Client: The target is chorismate mutase from Pseudomonadota: MRKSQNLALQRNLIMEIDEEICLLLAERQKVTREVQKLKAEKKMPKEDLEWEDEQNQNLVMLAKRYHLNDKTLLSVWNSIRNDVKRNSNVPNALLDATVFECYDEGRIKSCI

The starting minibinder is: SAREVLRESERAVDELPAGTKNRIALLLAGQRYRNAVKRGDPGAAEASLQTMRDTLRQVEREQQ

The two are predicted to dock like this:
């Protein structure tokens, strides 16, 4: 077994996992935008500390289930929540288009 | 064909509400297909296409 080849294979697996994490984070962001629209329609405050506490309790349970460090997971979600509060997101249409295209020569290439 | 499945999946994703199971399943299968082609794994590529077909069939059933 070649060490450099095995390492490269493992790094590629990590990258593919990271891409799926990013895809789910983008999907989460779209749902969060819908929640913000609903809050605006009902004249609710944007920040909801009771909801964030409920999220944190759920994250601790998920950390236990999947054998993850709960402090790390909570820190990651703090960053995700802070990013949503700052806004400025990639347009949904552009993000979706790249998932279903063949990358042959760059950013966007149809597989047709 | 792969092109037709990918195109149909993209259209379905554009119409499905964000965060729903079928939308996420199509997005993940599309990502896996692209990565399988990139690394030269035709078995994984075909498995991903089949997942998209099955998910599209489920979408059609749920719209009835």
């Amino acid at each position: 077994m070649r060490k450099s080849q095995n390492l490269a294979l493992q790094r590629n697996l990590i990258m593919e996992i990271d891409e799926e994490i990013c895809l789910l984070l983008a999907e989460r962001q779209k749902v969060t935008r819908e929640v913000q629209k609903l809050k605006a329609e009902k004249k609710m405050p944007k920040e909801d500390l009771e909801w964030e506490d409920e999220q944190n309790q759920n994250l601790v349970m998920l950390a236990k289930r999947y054998h993850l460090n709960d402090k790390t997971l909570l820190s990651v979600w703090n960053s995700i929540r802070n990013d949503v509060k700052r806004n400025s997101n990639v347009p949904n249409a552009l993000l979706d288009a790249t998932v279903f295209e063949c990358y042959d020569e760059g950013r966007i290439k149809s597989c047709i | 064909s792969a092109r037709e499945v990918l195109r149909e999946s993209e259209r379905a994703v554009d119409e499905l509400p964000a965060g729903t199971k079928n939308r996420i399943a199509l997005l993940l299968a599309g990502q896996r297909y692209r990565n399988a082609v990139k690394r030269g794994d035709p078995g994984a590529a075909e498995a991903s296409l089949q997942t998209m077909r099955d998910t599209l069939r489920q979408v059609e059933r749920e719209q009835q």

Consultant: All structures and binding outcomes here are computed rather than measured.

Client: Binder L27, in helix 2, rests against the target's L23, V99 and F100. Is L27N predicted to be deleterious to binding?

Consultant: Yes, deleterious, so the starting design remains the reference. The mutant has no reliable placement on the target. Polar asparagine probably suits that hydrophobic patch poorly.

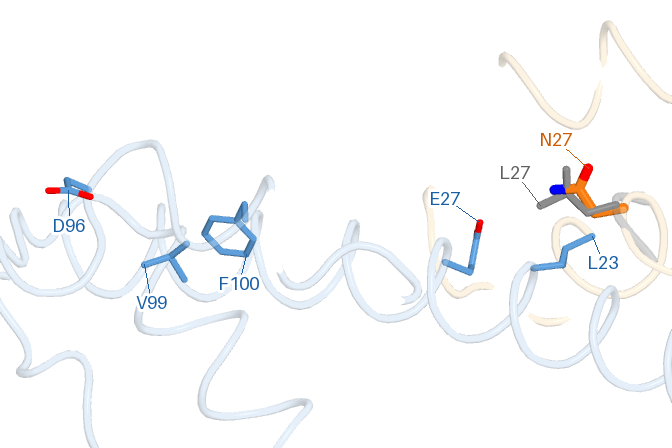
Binder swap L27N near target L23, V99 and F100, with the old side chain gray, the new one orange and target residues blue. These views use one predicted model apiece and draw its polar contacts as dashes; the text counts only contacts that most of the models share.

Client: Binder N35, in helix 2, touches target E16 and hydrogen-bonds to E19. Is the interaction likely to be reinforced by N35Q with L27F?

Consultant: No, likely undermined severely, with no dependable pose. Both side chains grow and may crowd the interface, but their effects can't be separated.

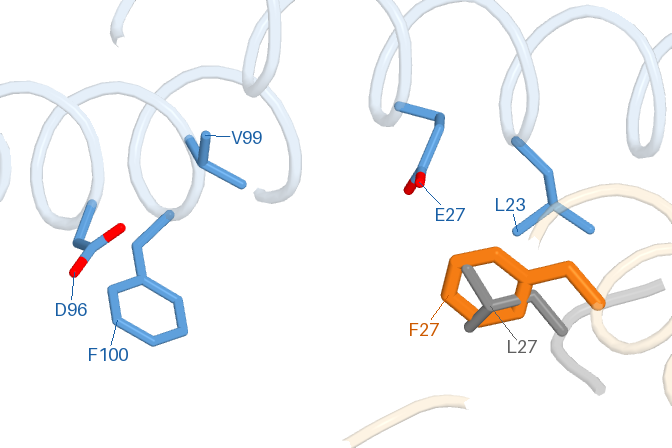
Binder swap L27F near target L23, V99 and F100.

Client: Binder S9, in helix 1, touches target F100, and R34, in helix 2, hydrogen-bonds to the backbone of target T98. Would the S9A, R34K mutant bind better or worse than the reference?

Consultant: Better, by prediction, and it becomes the reference. K34 lies against target Y103, while A9 has no consistent contact. Binder D14 no longer sits near target D96, perhaps easing repulsion, although the binder also loses R23's salt bridge to D96 and L27's contact with V99. Neither swap can take sole credit.

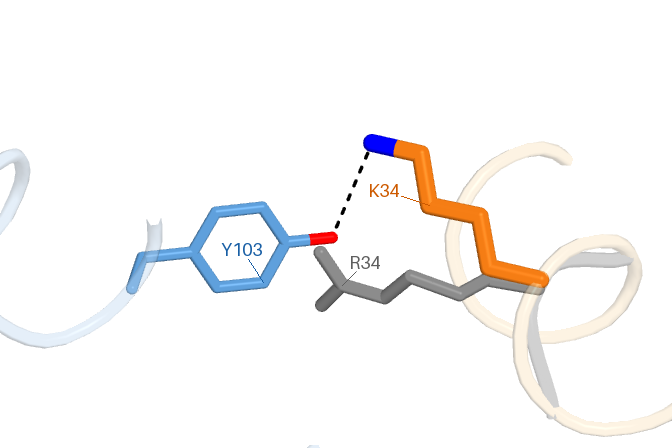
Binder swap R34K beside target Y103, with the designs superimposed.

Client: Binder R23, in helix 2, packs and forms a salt bridge with target E27, close to the positive K30. Would R23N strengthen the grip?

Consultant: No, the predicted grip weakens sharply, and the pose becomes uncertain. Asparagine lacks the reach and charge that presumably secure target E27.

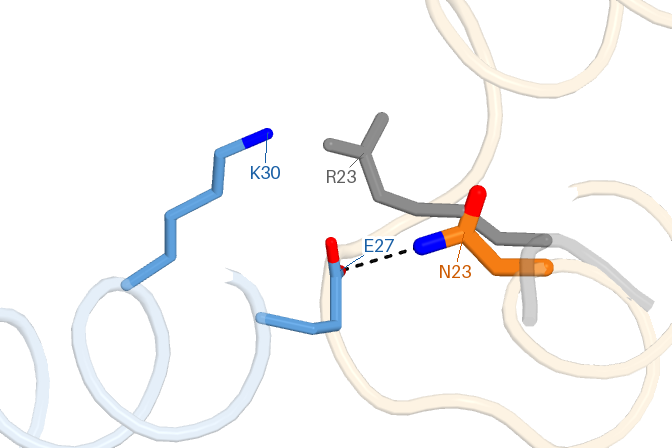
Binder swap R23N near target E27 and K30.

Client: Is the R23H mutant, replacing that same partner of target E27, worse at binding than the reference?

Consultant: Yes, far worse in the prediction, again without a trustworthy pose. Histidine is shorter and mostly uncharged, so it probably can't sustain the salt bridge.

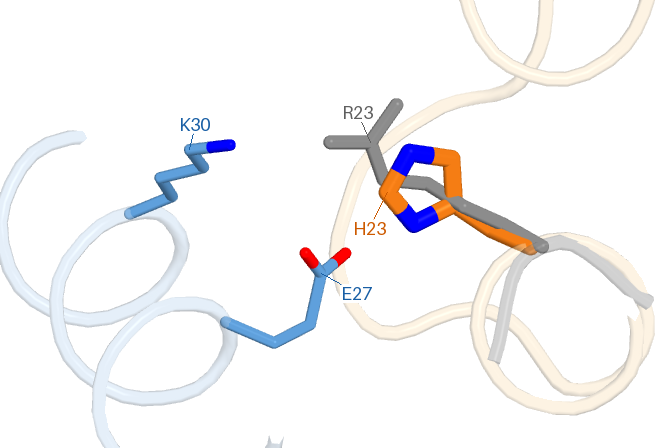
Binder swap R23H near target E27 and K30, with the designs superimposed.

Client: The backbone of binder G19, in the loop, hydrogen-bonds to target E27, and R39, in helix 2, pairs with target E16. Is G19V with R39M deleterious?

Consultant: Yes, it's predicted to be strongly deleterious, and no clear pose emerges. Valine may distort the loop, and methionine can't form a salt bridge; either could matter.

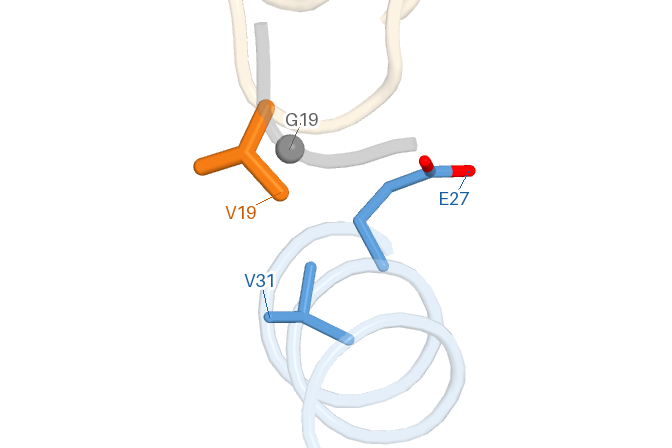
Binder swap G19V near target E27 and V31.

Client: Binder A18, in the loop, only grazes target E27, K30 and V31. Is the interaction likely to be reinforced by A18L with R39N, which replaces the partner of target E16?

Consultant: No, likely undermined badly, leaving the placement unresolved. Leucine may be too bulky there, but the simultaneous loss of charge clouds the cause.

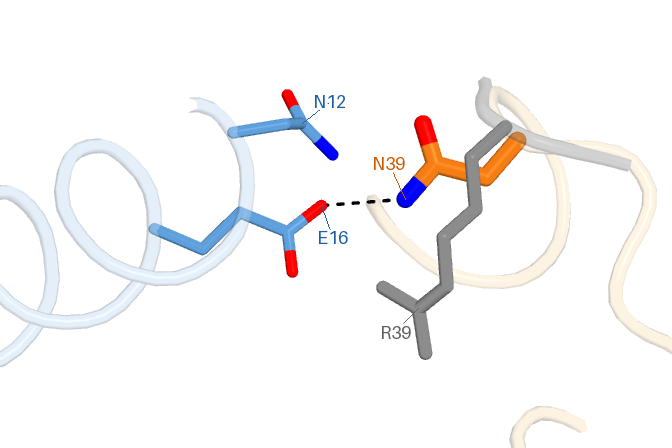
Binder swap R39N near target N12 and E16.

Client: Binder E10, in helix 1, has no stable target contact in the reference. Would the E10A mutant bind better or worse?

Consultant: Better, according to the prediction, so it's the new reference. A10 settles against target F100, while binder R23 regains its bridge to target D96 and binder L28 touches target L23. A small nonpolar side chain probably suits the aromatic ring better than a charged one.

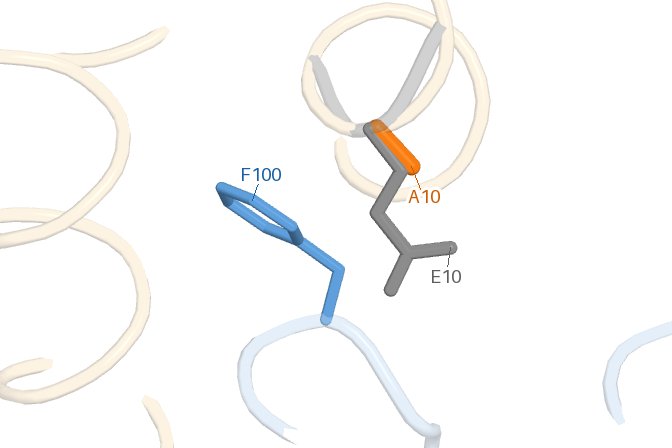
Binder swap E10A beside target F100, with the designs superimposed.

Client: Binder Q31, in helix 2, lies against target L23. Would Q31L strengthen the grip?

Consultant: No, predicted binding stays roughly where it was, and the reference is unchanged. The pose shifts, with L31 touching target E19, E20, L23 and V99. Binder R7 reaches target Y103 and binder K34 pairs with target E19, but binder L28 leaves target L23. Gains and losses may cancel.

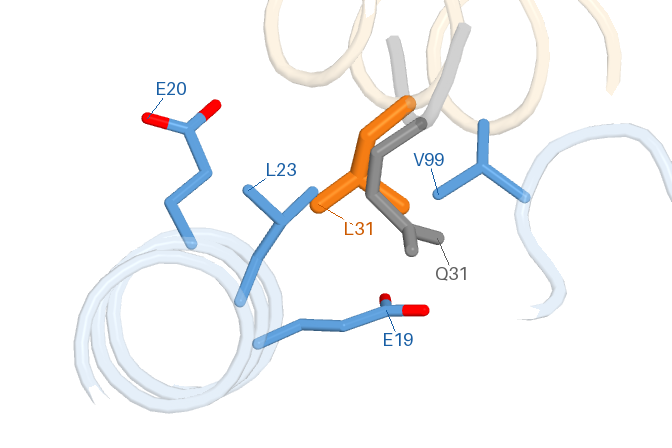
Binder swap Q31L among target E19, E20, L23 and V99.

Client: In helix 2, binder I24 touches target E27, and binder L28 touches target E20 and L23. Is the I24Y, L28G mutant worse at binding than the reference?

Consultant: Yes, it's predicted to be much worse. Y24 meets target L24, and G28 hardly reaches target L23. Binder L27 trades target F100 for E27, and binder Q31 loses target L23. Glycine removes packing and may loosen the helix, though tyrosine could contribute too.

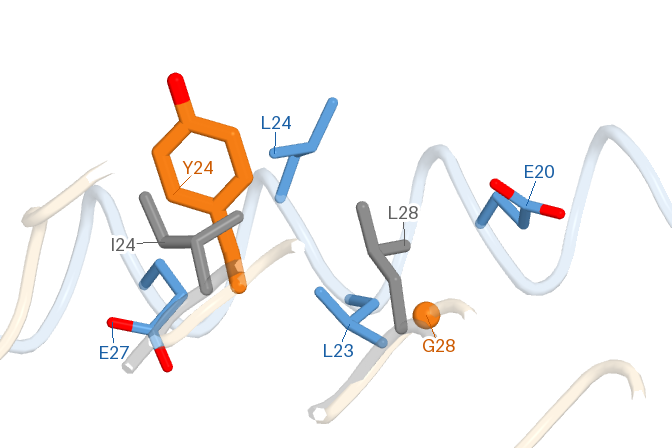
Binder swaps I24Y and L28G near target E20, L23, L24 and E27.

Client: Binder Q31 still touches target L23, and binder R39 pairs with target E16. Is Q31L with R39D deleterious?

Consultant: No, it's predicted to be advantageous, and both swaps enter the reference. The pose shifts: L31 packs against target E19, E20 and L23, and binder L28 leaves target L23. D39 hydrogen-bonds to target N12, despite the like-charged E16 nearby. Since Q31L alone was neutral, R39D seems to supply the gain, at least alongside L31.

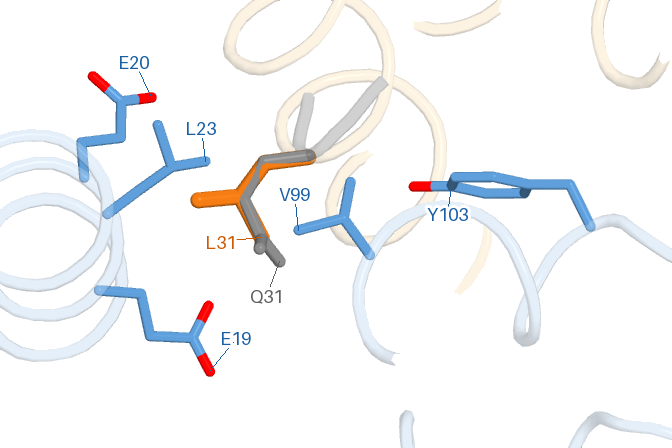
Binder swap Q31L near target E19, E20, L23, V99 and Y103.

Client: Binder L6, in helix 1, touches target Y103, while K38, in helix 2, hydrogen-bonds to target N12 and pairs with E16. Is the interaction likely to be reinforced by L6V with K38R?

Consultant: No, likely undermined. V6 makes no lasting contact, and R38 forms salt bridges with target E16 and E19 but drops N12. The added charge pairing apparently doesn't repay those losses.

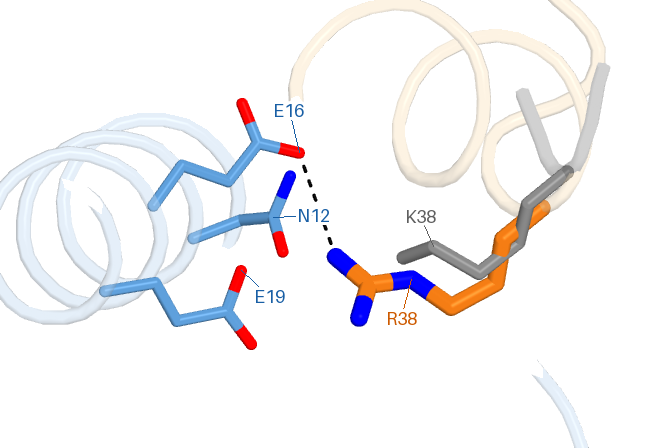
Binder swap K38R near target N12, E16 and E19.

Client: Binder G19 bonds through its backbone to target E27, and binder L31 rests on target E19, E20 and L23. Would the G19H, L31W mutant bind better or worse?

Consultant: Far worse than the reference, by prediction, with no convincing pose. The loop may need glycine's flexibility, or tryptophan may overfill its site.

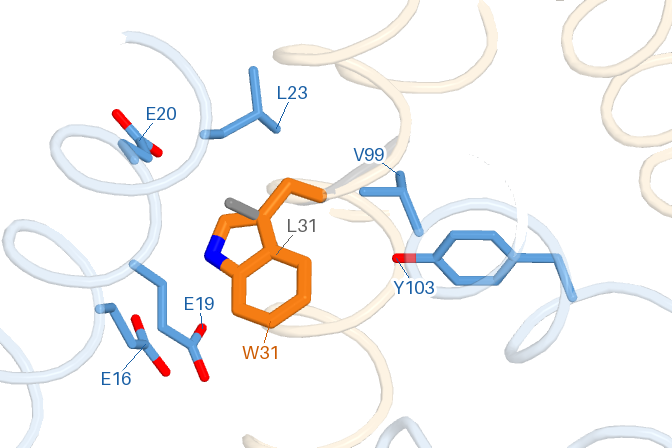
Binder swap L31W near target E19, E20 and L23, with the designs superimposed.

Client: Binder L28 now touches target E20. Would L28W strengthen the grip?

Consultant: No, it weakens the modelled grip greatly. W28 still touches target E20, but binder R32 stops packing against that glutamate. The large ring may disturb its neighbour, though the contacts hardly explain so large a drop.

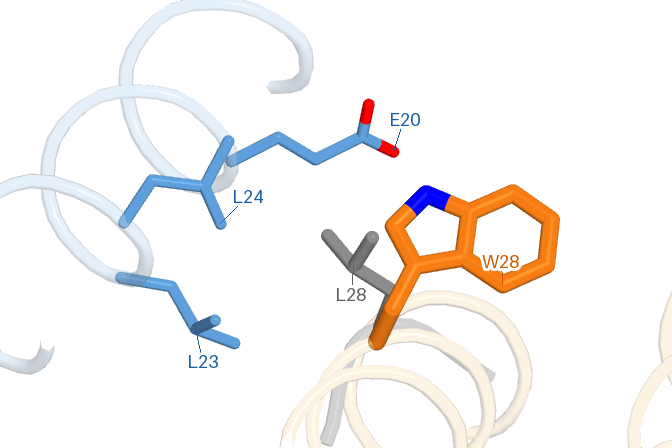
Binder swap L28W near target E20, L23 and L24.

Client: Binder D39 hydrogen-bonds to target N12 and sits near E16. Is the D39N mutant worse at binding than the reference?

Consultant: Yes, it's predicted to be worse. N39 bonds to target E16 instead of N12. That suggests the N12 bond is worth more than relief from the charge repulsion.

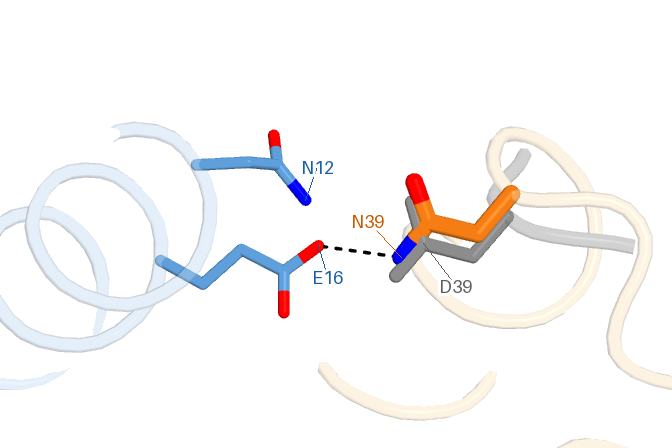
Binder swap D39N near target N12 and E16.

Client: Binder L6 touches target Y103, and binder A10 touches target F100. Is L6E with A10V deleterious?

Consultant: Yes, severely so in the prediction. Both new residues touch target F100, position 6 leaves Y103, and binder L28 regains target L23. A charge beside the ring, or valine's branching, may spoil the fit.

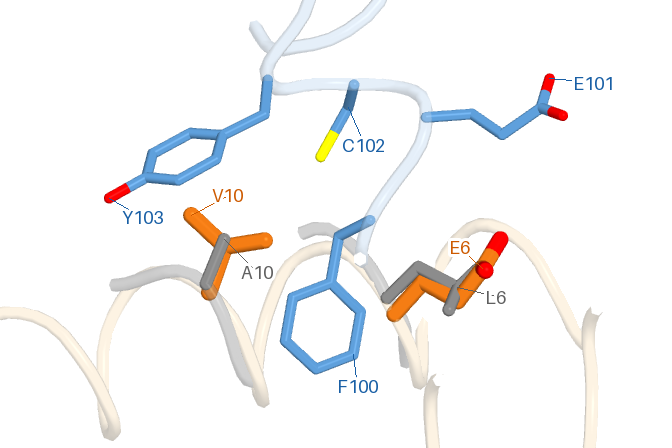
Binder swaps L6E and A10V near target F100 and Y103.

Client: Binder L28 rests on target E20, and Y33, also in helix 2, just brushes target Y103. Is the interaction likely to be reinforced by L28H with Y33I?

Consultant: No, likely undermined. H28 touches target E20 and L24, I33 has no regular contact, and binder L27 replaces I24 against target E27. That rearranged packing may fit less well, but neither swap is isolated.

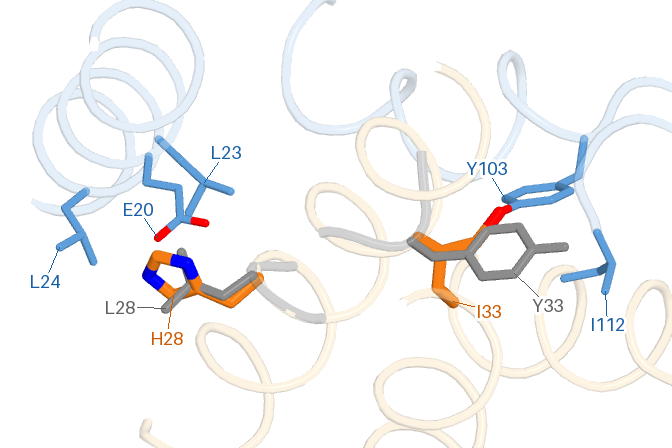
Binder swaps L28H and Y33I near target E20, L23, L24 and Y103.

Client: Binder A9 now touches target F100, and binder N35 touches target E16 and hydrogen-bonds to E19. Would the A9P, N35H mutant bind better or worse?

Consultant: Much worse than the reference, as modelled, and its position is uncertain. Proline may disrupt helix 1, and histidine may not preserve the bond to target E19.

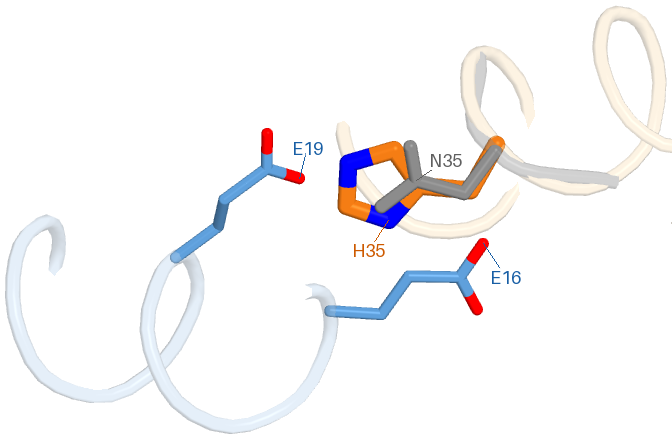
Binder swap N35H near target E16 and E19, with the designs superimposed.

Client: Binder R23 still packs and pairs with target E27. Would R23L strengthen the grip?

Consultant: No, the predicted grip is far weaker, with no credible pose. Leucine offers packing without charge. Together with R23N and R23H, this suggests the position needs a long, positive side chain.

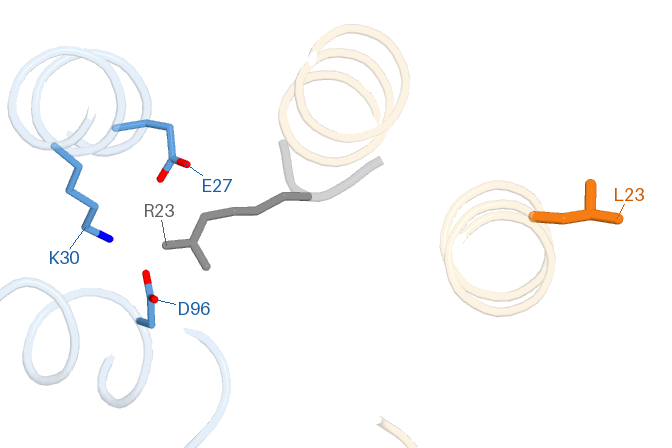
Binder swap R23L near target E27, K30 and D96, with the designs superimposed.

Client: Which design comes out best overall?

Consultant: The one carrying S9A, E10A, Q31L, R34K and R39D. It's predicted to bind far better than the start, with a confidently modelled interface. Its sequence is: SAREVLREAARAVDELPAGTKNRIALLLAGLRYKNAVKDGDPGAAEASLQTMRDTLRQVEREQQ

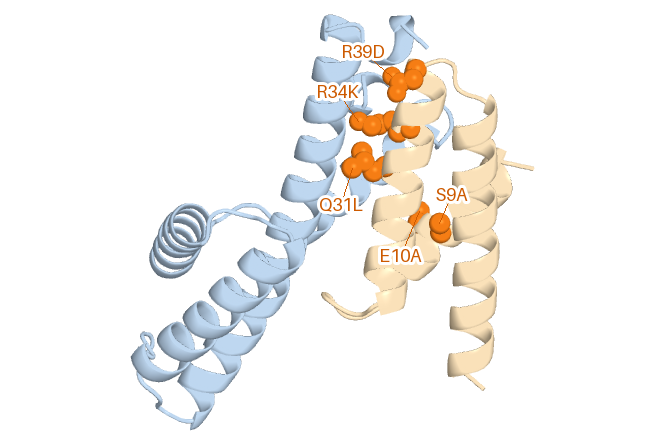
The final complex, with the target pale blue, the binder pale orange and side chains differing from the start as orange spheres.

Client: What does this target want from a binder?

Consultant: The predictions favor nonpolar packing combined with well-placed polar partners. On binder helix 1, A9, A10 and V13 cover target F100, and L6 meets Y103. On helix 2, leucines at 27, 28 and 31 cover the patch around target E20 and L23.

Target E27 is held by the binder's R23, I24 and G19 backbone, and the arginine has the clearest support. Further along, binder R32 pairs with target E20, binder K34 and N35 with E19, and binder K38 with E16. Binder K38 and D39 also hydrogen-bond to target N12, so a positive residue isn't always preferred beside a glutamate.

The predictions argue against replacing binder R23, or putting asparagine at 27 or 39, tryptophan at 28 or glutamate at 10. They also discourage larger residues at loop positions 18 and 19, proline in helix 1 and glycine in helix 2, though that evidence comes only from paired swaps.